Mutations in a minibinder designed against a VOC domain-containing protein

The target is a VOC domain-containing protein from Pseudomonadota.

Target sequence: MIDHLEISVSNLSAASAFYSAALAPLGYRHVVAREALCGFGTSEIAPEFWVRTGGPSQPLPHVAFNCASRELVRRCYAAAVTTGAGSLVEPTLMTRVHANYFAAQVRDPDGHNIEFACHAAESL

Starting binder sequence: VDEALKKKVKEVIEEYKKKFKEKFGDNIKVIQNVIKFPGTNTTIVVVVILADPGLLFVSAIERIKKPDGSVEVKIIYENIVDVPLA

The predicted pose of the binder on its target:
Amino acid sequence: MIDHLEISVSNLSAASAFYSAALAPLGYRHVVAREALCGFGTSEIAPEFWVRTGGPSQPLPHVAFNCASRELVRRCYAAAVTTGAGSLVEPTLMTRVHANYFAAQVRDPDGHNIEFACHAAESL
Amino acid sequence: VDEALKKKVKEVIEEYKKKFKEKFGDNIKVIQNVIKFPGTNTTIVVVVILADPGLLFVSAIERIKKPDGSVEVKIIYENIVDVPLA
């Protein structure tokens, strides 16, 4: 398991607003904001995902968030796009990965590739 | 200071809860994240309303204290999206 991940962004406020909305359907409600850093967690212990000041990450990262259902993939994608984020891949089945891989991809405010992916069968 | 932000957040939540309640009844969930950056003039409240089945509202509301001492509260984004259900 990855314990935590940190990426750098050019505008901390804009990125923080983006991830707060996009990750909300996944239960990222624990927010720790500092002067140059903002963390998002699914529990009150320690945030799992962090953004920091310093400009876009180089090279641009590809980060995928695991979603327990296809509905959650759609909700995270919709939340991200409604913040003004660029769409890369609308929610769809990607059988090249495997039979049940359902995912969507967006650009965060710095153009980082952010993916929401579900491995579960549709009935879940 | 925070009273203006609280008032705006309350107005947004009540407006969209009313809109969603008509279509979805009590099957809505309101998520509110407060992002307060220490030592800055900026606080952001992000509101997400999830409705079962298949609706999503998102808004981000920013409070900025201007150099002249006045406080600005504005909506950064505010959108409703139908999320297709299986």
């Amino acid at each position: 398991m990855i314990d935590h991940l940190e990426i750098s962004v050019s505008n901390l406020s804009a990125a923080s607003a983006f991830y707060s909305a996009a990750l909300a359907p996944l239960g990222y409600r624990h927010v720790v904001a500092r002067e140059a850093l903002c963390g998002f967690g699914t529990s009150e212990i320690a945030p799992e995902f962090w953004v920091r000041t310093g400009g876009p990450s180089q090279p641009l990262p590809h980060v995928a968030f695991n979603c327990a259902s296809r509905e959650l993939v759609r909700r995270c994608y919709a939340a991200a796009v409604t913040t003004g984020a660029g769409s890369l891949v609308e929610p769809t089945l990607m059988t090249r990965v495997h039979a049940n891989y359902f995912a969507a991809q967006v650009r965060d405010p710095d153009g980082h590739n952010i993916e929401f992916a579900c491995h579960a069968a549709e009935s879940l | 200071v925070d009273e203006a932000l609280k008032k705006k957040v309350k107005e947004v939540i009540e407006e969209y809860k009313k809109k969603f309640k008509e279509k979805f009844g009590d099957n809505i969930k309101v998520i509110q994240n407060v992002i307060k950056f220490p030592g800055t003039n900026t606080t952001i409240v992000v509101v997400v309303i999830l409705a079962d089945p298949g609706l999503l509202f998102v808004s981000a509301i920013e409070r900025i204290k201007k150099p002249d001492g006045s406080v600005e509260v504005k909506i950064i984004y505010e959108n409703i999206v139908d999320v297709p259900l299986a």

All structures and effects described here are computed predictions, and none has been tested by experiment.

Trial 1 introduces N79S and P84Q into the starting binder, the initial baseline, and predicted affinity goes down. In the baseline, N79 on strand 4 lies against target T82 and hydrogen-bonds to its backbone, while loop residue P84 grazes target R74. The variant has no reliable modelled placement. Serine may be too short for that bond, but the two mutations cannot be separated.

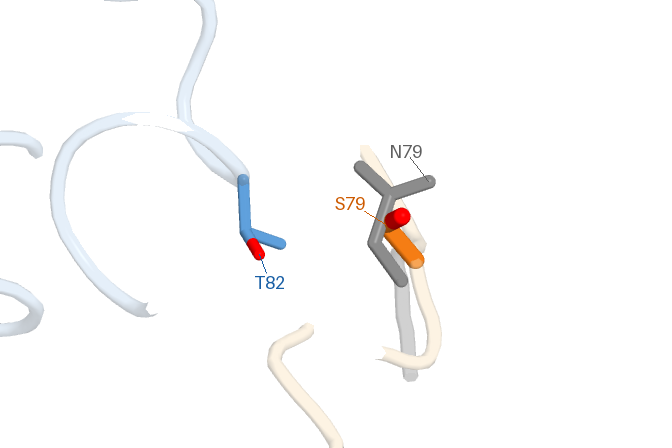
N79S near target T82, with the old side chain in gray, the new one in orange and target residues in blue. Each close-up shows one of several predicted models, with close polar atoms joined by dashes; the description keeps to bonds found in a majority of the models.

Once N33L, Y77F, P84Q and L85K are in the sequence, in trial 2, affinity is expected to be lower. Binder N33 hydrogen-bonds to target S20, Y77 to the backbone of target A17, and L85 touches target E71. Leucine and phenylalanine cannot make those side-chain bonds, a possible cause, although the variant's position is too uncertain to check.

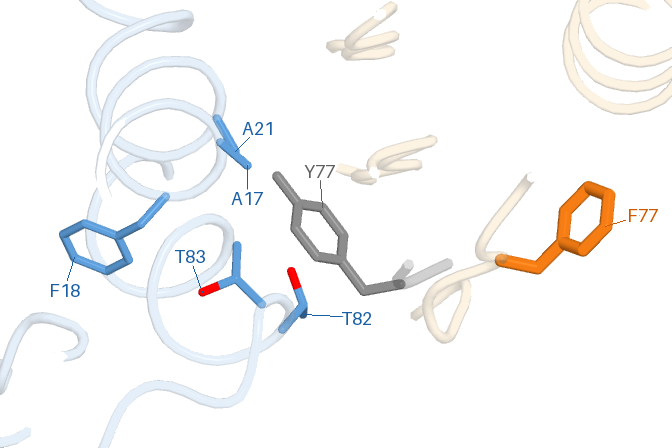
Y77F, overlaid on the earlier pose, with target A17, A21 and T83.

In trial 3, modelling I76L with V83A, both on strand 4, suggests better binding. L76 brushes target S13 and A17, where isoleucine had no steady contact, while A83 gives up valine's contacts with target R74 and R75. Binder I35 and V58 gain target C38 and T83, respectively, and L85 leaves target E71. Contacts near the binder's C-terminus thus appear dispensable. This variant becomes the baseline.

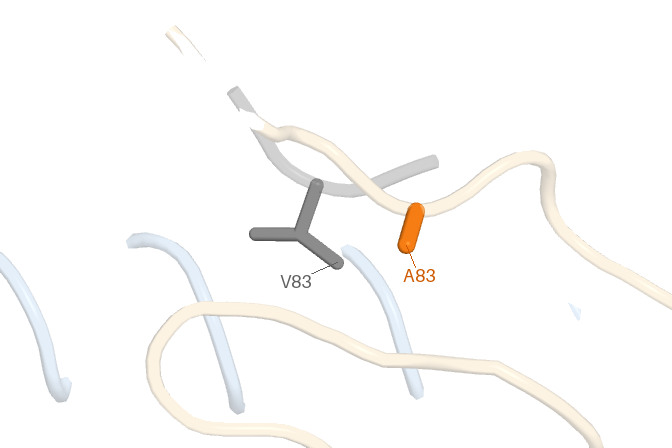
V83A, with the old binder overlaid on the new pose and no target residue close enough to draw.

In the I31L, I35M, P53G and L76N variant of trial 4, the predicted interaction is greatly weakened. On the baseline's strand 1, I31 meets target R29 and I35 meets target H30 and C38, while P53 and L76 touch the target only lightly. Reshaping both isoleucines may spoil the strand's fit, but no dependable complex emerges to show it.

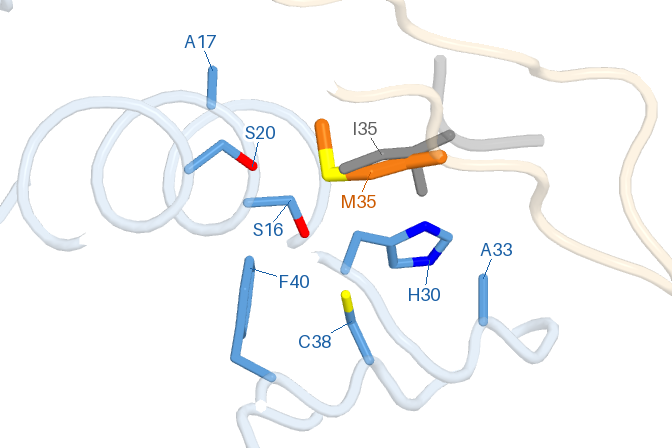
I35M with target S16, S20, H30, C38 and F40.

For K36L on strand 1, in trial 5, the computed verdict on binding is unfavorable. Both side chains only graze target A33. Nearby, binder I35 loses target C38 and P38 loses a backbone hydrogen bond with target E35, although N33 gains a bond to target S20 and V46 a contact with target A21. The cost seems indirect, arising through the neighboring residues.

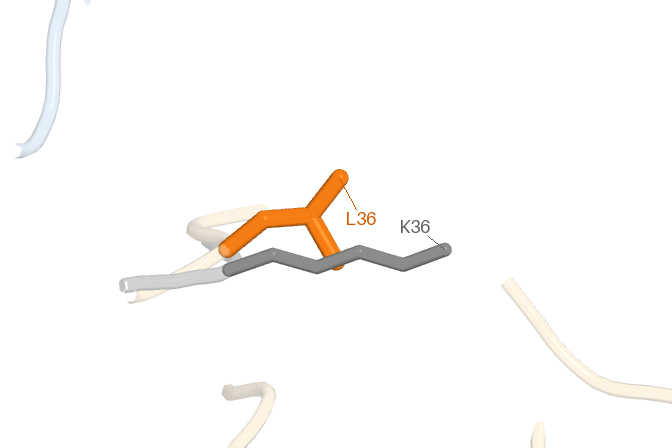
K36L, with no target residue close enough to draw.

Trial 6 makes V34T, also on strand 1, and the change is predicted to destabilize binding. The backbone hydrogen bond from V34 to target H30 fades to a light touch, and binder A51 loses its backbone bond to target R75, while F37 gains target S13. Since valine bonded through its main chain, the similarly shaped but polar threonine may act by shifting the strand.

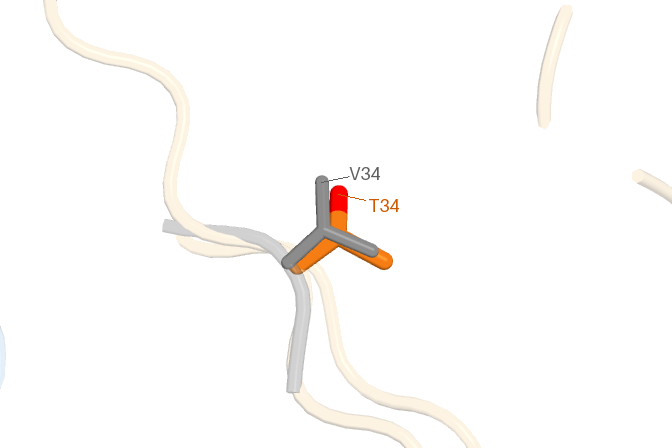
V34T, with no target residue near enough to show.

Predicted affinity for the N33D variant in trial 7 goes up. In this baseline, N33 only skims target S20, R29 and H30. Aspartate hydrogen-bonds to S20 and H30, including the H30 backbone, and rests against R29 and H30. Binder I35 also gains target F40, and V46 gains target A21. A carboxylate plausibly suits this cluster of hydrogen-bond donors beside a positive arginine. N33D is carried forward.

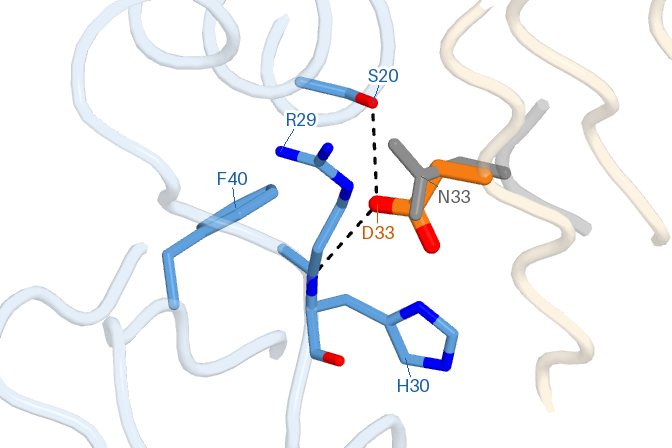
N33D with target S20, R29, H30 and F40.

With F37Q and N79H in place, in trial 8, affinity is expected to be much lower. The baseline's loop residue F37 nestles against target L12, A33 and C38, and N79 bonds to the backbone of target T82. The variant cannot be placed reliably. Glutamine probably covers the nonpolar patch poorly, though the histidine may also contribute.

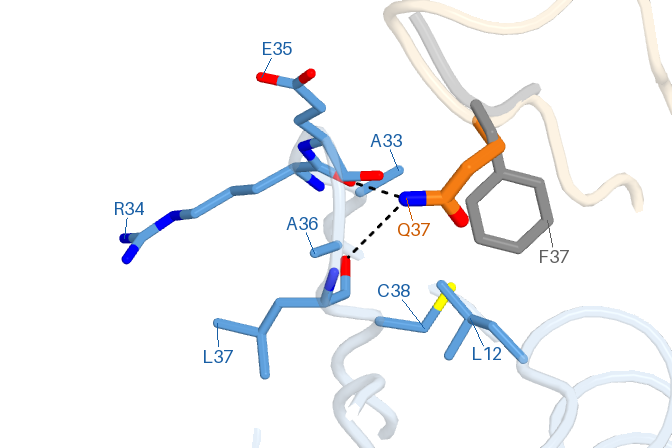
F37Q with target L12, A33, R34 and C38.

Modelling P38Y with V58H in trial 9 suggests far poorer binding. Binder P38 sits against target R34, and V58 on strand 3 against target T82 and T83. No trustworthy arrangement is found for the variant. A bulky, polar histidine may not fit against that helix, and replacing proline may alter the loop.

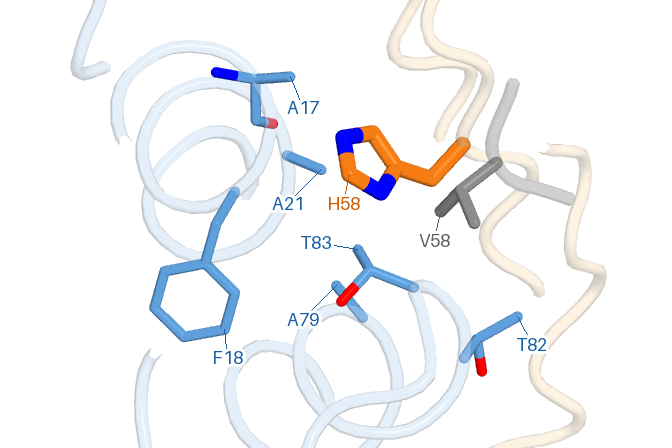
V58H, overlaid on the earlier pose, with target A79, T82 and T83.

In the F37H and L56F variant of trial 10, the modelled interaction is weakened. H37 keeps the contacts with target L12, A33 and C38 and adds hydrogen bonds to target S16 and the R34 backbone. F56, like leucine, covers target A78 and A79. However, binder I35 loses target F40, T40 loses target E35, and D52 loses its salt bridge with target R75. The new bonds apparently do not compensate, and neither mutation can be singled out.

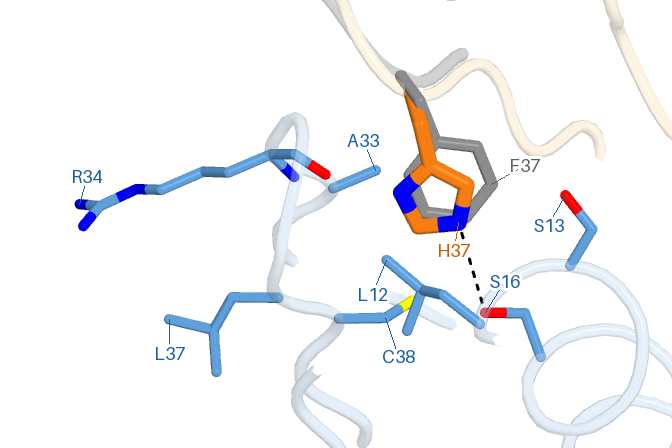
F37H with target L12, S16, A33, R34 and C38.

For Q32I, P38K, L50E and D82E, in trial 11, the predicted verdict is favorable. On strand 2, E50 forms a salt bridge with target R75, which leucine only grazed. K38 trades proline's contact with target R34 for main-chain hydrogen bonds with target A33 and E35, plausibly helped by an amide hydrogen that proline lacks. Neither I32 nor E82 steadily touches the target.

Elsewhere, binder F37 gains target R34 and L76 settles against target S13. Binder V34 loses its bond to target H30, V48 loses target A24, and K29 approaches the like charge of target R75. The salt bridge and loop bonds are likely sources of the net gain, but neither is isolated. All four mutations enter the baseline.

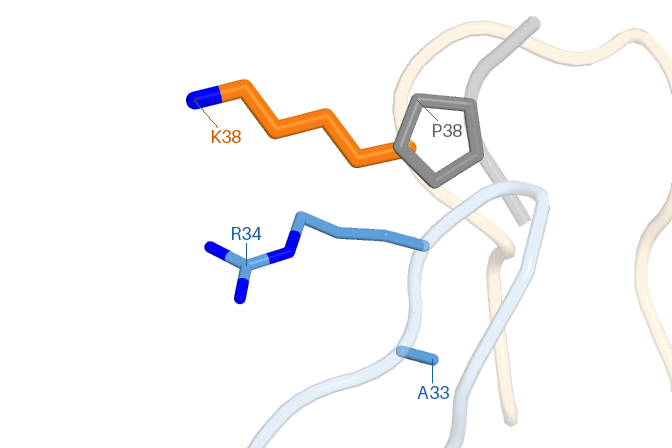
P38K with target A33 and R34.

Trial 12 makes I44S on strand 2, which is predicted to destabilize binding severely. Serine replaces isoleucine's packing against target S13 with a hydrogen bond. The binder shifts, F37 gains target S13 and S16, and I31 and D33 lose contact with target A24 and R29, respectively. Nonpolar bulk here seems to seat the binder better than a polar bond does.

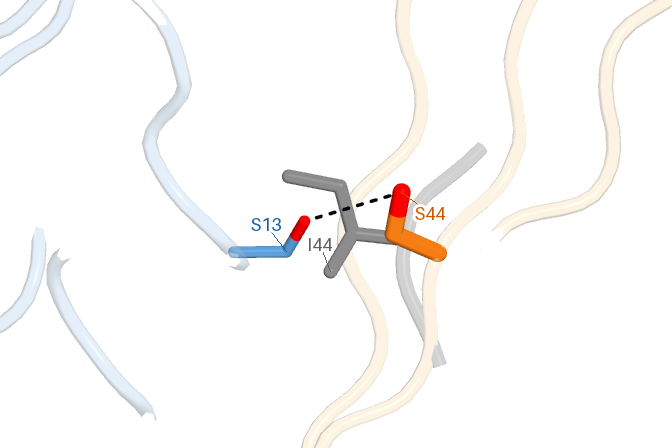
I44S and target S13, with the old binder overlaid on the new pose.

Predicted affinity for the K36N and L76M variant in trial 13 drops sharply. K36 lightly touches target H30 and A33, and L76 leans on target S13, but neither replacement keeps a steady contact. The binder moves, with D33 losing target R29, L56 losing target T82 and V58 losing target T83. These peripheral positions may help set the orientation of the whole sheet.

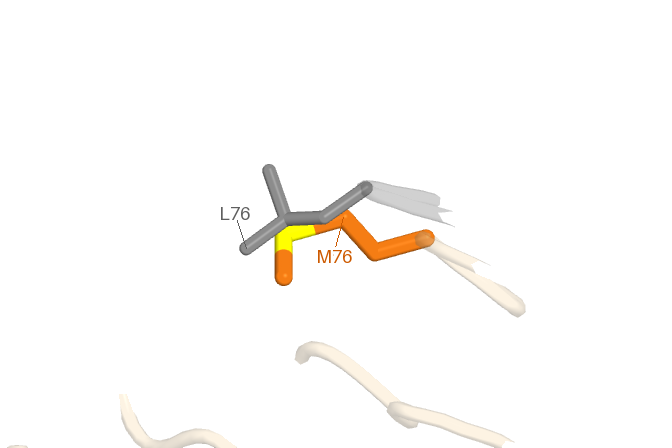
L76M, with the old binder overlaid on the new pose and no target residue close enough to draw.

Once K36Y and L56M are present, in trial 14, affinity is expected to be far lower. L56 on strand 3 ordinarily lies against target A78 and T82, while K36 makes only glancing contacts. The variant has no dependable placement, so contacts cannot explain the loss.

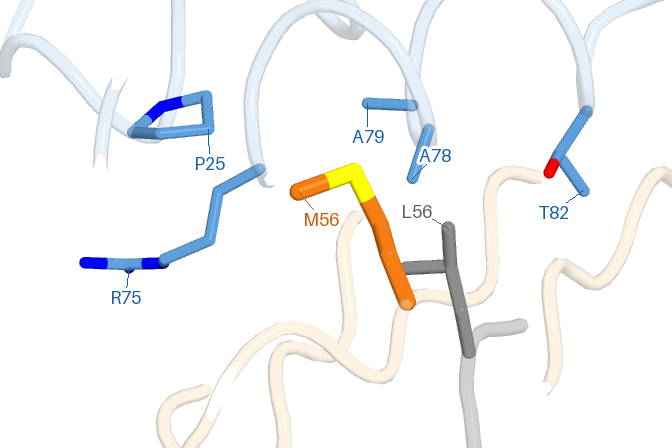
L56M, overlaid on the earlier pose, with target A78, A79 and T82.

Modelling V46L in trial 15 suggests much poorer binding. On strand 2, valine fits against target A17, S20 and A21, whereas leucine keeps only the latter two. Binder L56 gains target A79, but I31 loses target A24, and D33 loses target R29 and its bond to the H30 backbone. The small target side chains probably let the sheet approach so closely that one extra carbon pushes the adjacent strand out of place.

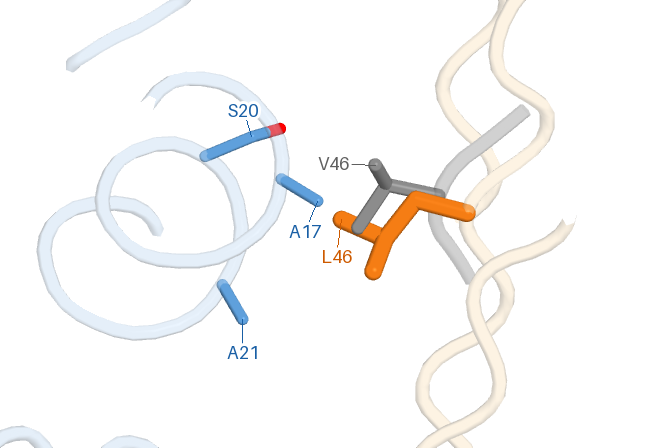
V46L with target A17, S20 and A21.

In the F37I and E62D variant of trial 16, the computed interaction is greatly weakened. Baseline F37 covers target L12, A33 and R34, and E62 on strand 3 hydrogen-bonds to target S13. Isoleucine lacks the flat ring and aspartate has less reach, so either could matter, but the variant's position is unresolved.

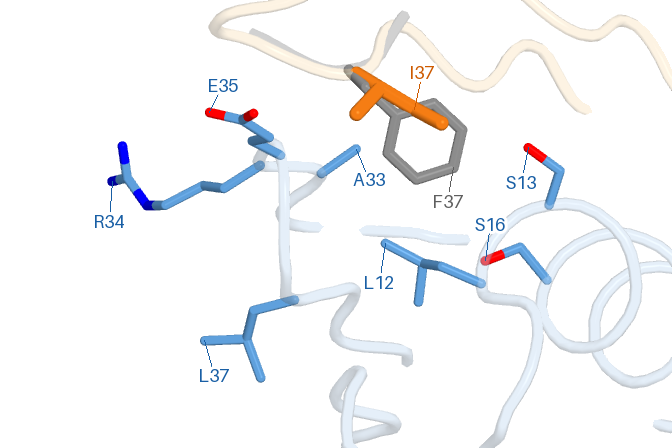
F37I with target L12, A33 and R34.

For D33A, I35M, V58T and E62M, in trial 17, the predicted verdict is strongly unfavorable. Binder A33 only grazes target S20, forfeiting aspartate's hydrogen bonds, and M62 loses the bond to target S13. M35 adds target S20 to its contacts with S16 and H30, while T58 bonds to the backbone of target T82 but leaves T83. Losing the aspartate network is a plausible contributor, consistent with trial 7.

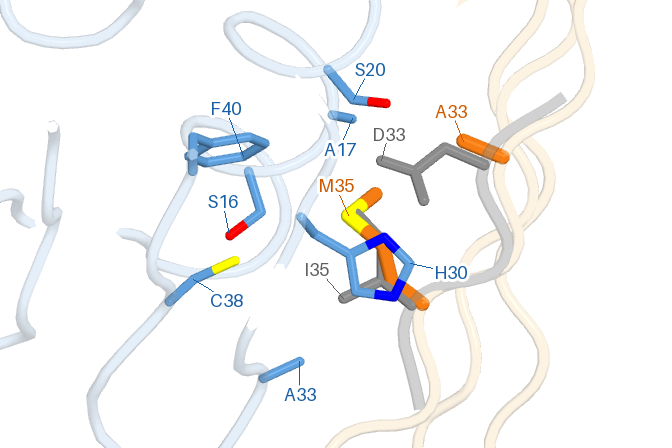
I35M and D33A with target S16, S20, H30 and F40.

Trial 18 makes F37D, which is predicted to destabilize binding severely. The ring that covered target L12, A33 and R34 gives way to a short, charged side chain, and no reliable complex is obtained. This single mutation supports the inference that the patch favors a large nonpolar group, despite the nearby arginine.

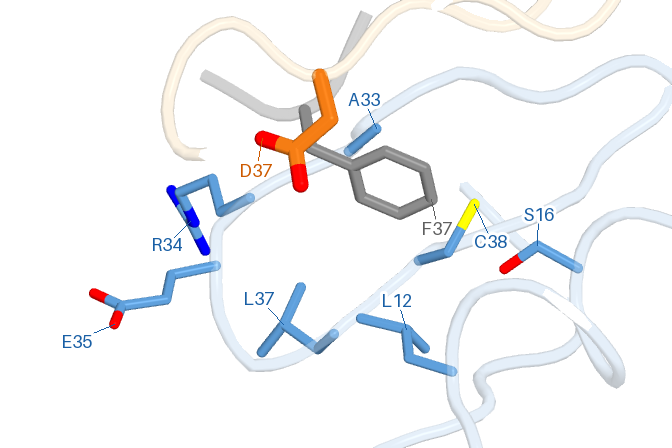
F37D, overlaid on the earlier pose, with target L12, A33, R34 and E35.

Predicted affinity for the I35F, F37H, V46N and V48L variant in trial 19 falls steeply. In the baseline, I35 meets target S16 and H30, F37 covers the patch at target L12, and V46 and V48 both touch target A21. The variant's placement is uncertain. Added bulk at 35 and 48, or added polarity at 37 and 46, could each disrupt this close fit.

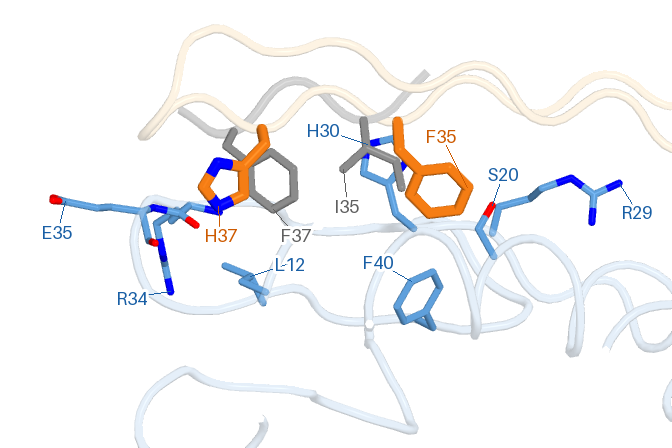
I35F and F37H, overlaid on the earlier pose, with target L12, S20, H30 and R34.

The best design overall comes from trial 11 and carries Q32I, N33D, P38K, L50E, I76L, D82E and V83A. It is predicted to bind far better than the starting binder, with a confidently modelled interface.

Final binder sequence: VDEALKKKVKEVIEEYKKKFKEKFGDNIKVIIDVIKFKGTNTTIVVVVIEADPGLLFVSAIERIKKPDGSVEVKILYENIVEAPLA

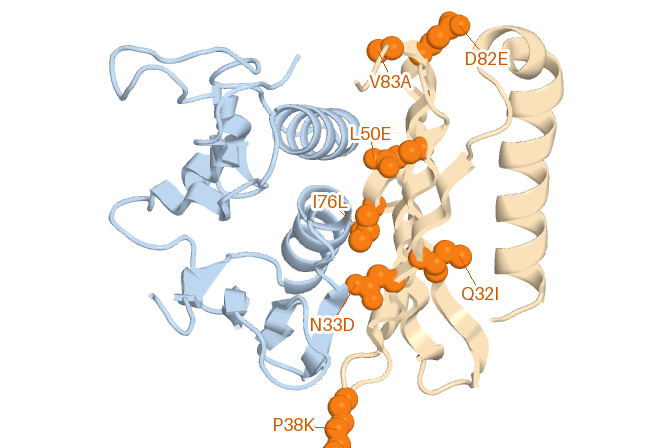
The final complex, with the target in pale blue, the binder in pale orange and side chains that differ from the start as orange spheres.

The predictions favor a sheet of closely fitted nonpolar side chains against the target's alanine-rich helices. Single mutations support a compact valine at binder position 46, over target A17, S20 and A21, and isoleucine at 44, against target S13. They also support phenylalanine at 37, over target L12 and A33, and aspartate at 33, bonding to target S20 and H30.

With less direct evidence, the predictions favor aliphatic residues at binder positions 31, 35, 48, 56, 58 and 76, glutamate at 50 to pair with target R75, and a backbone at 38 able to bond with target A33 and E35. Binder E62, Y77 and N79 supply hydrogen bonds to target S13 and the A17 and T82 backbones, respectively. The changes to avoid, on these models, are extra bulk at 46, a small polar residue at 44 or 37, and casual replacement of V34 or K36, which appear to matter more than their few contacts suggest.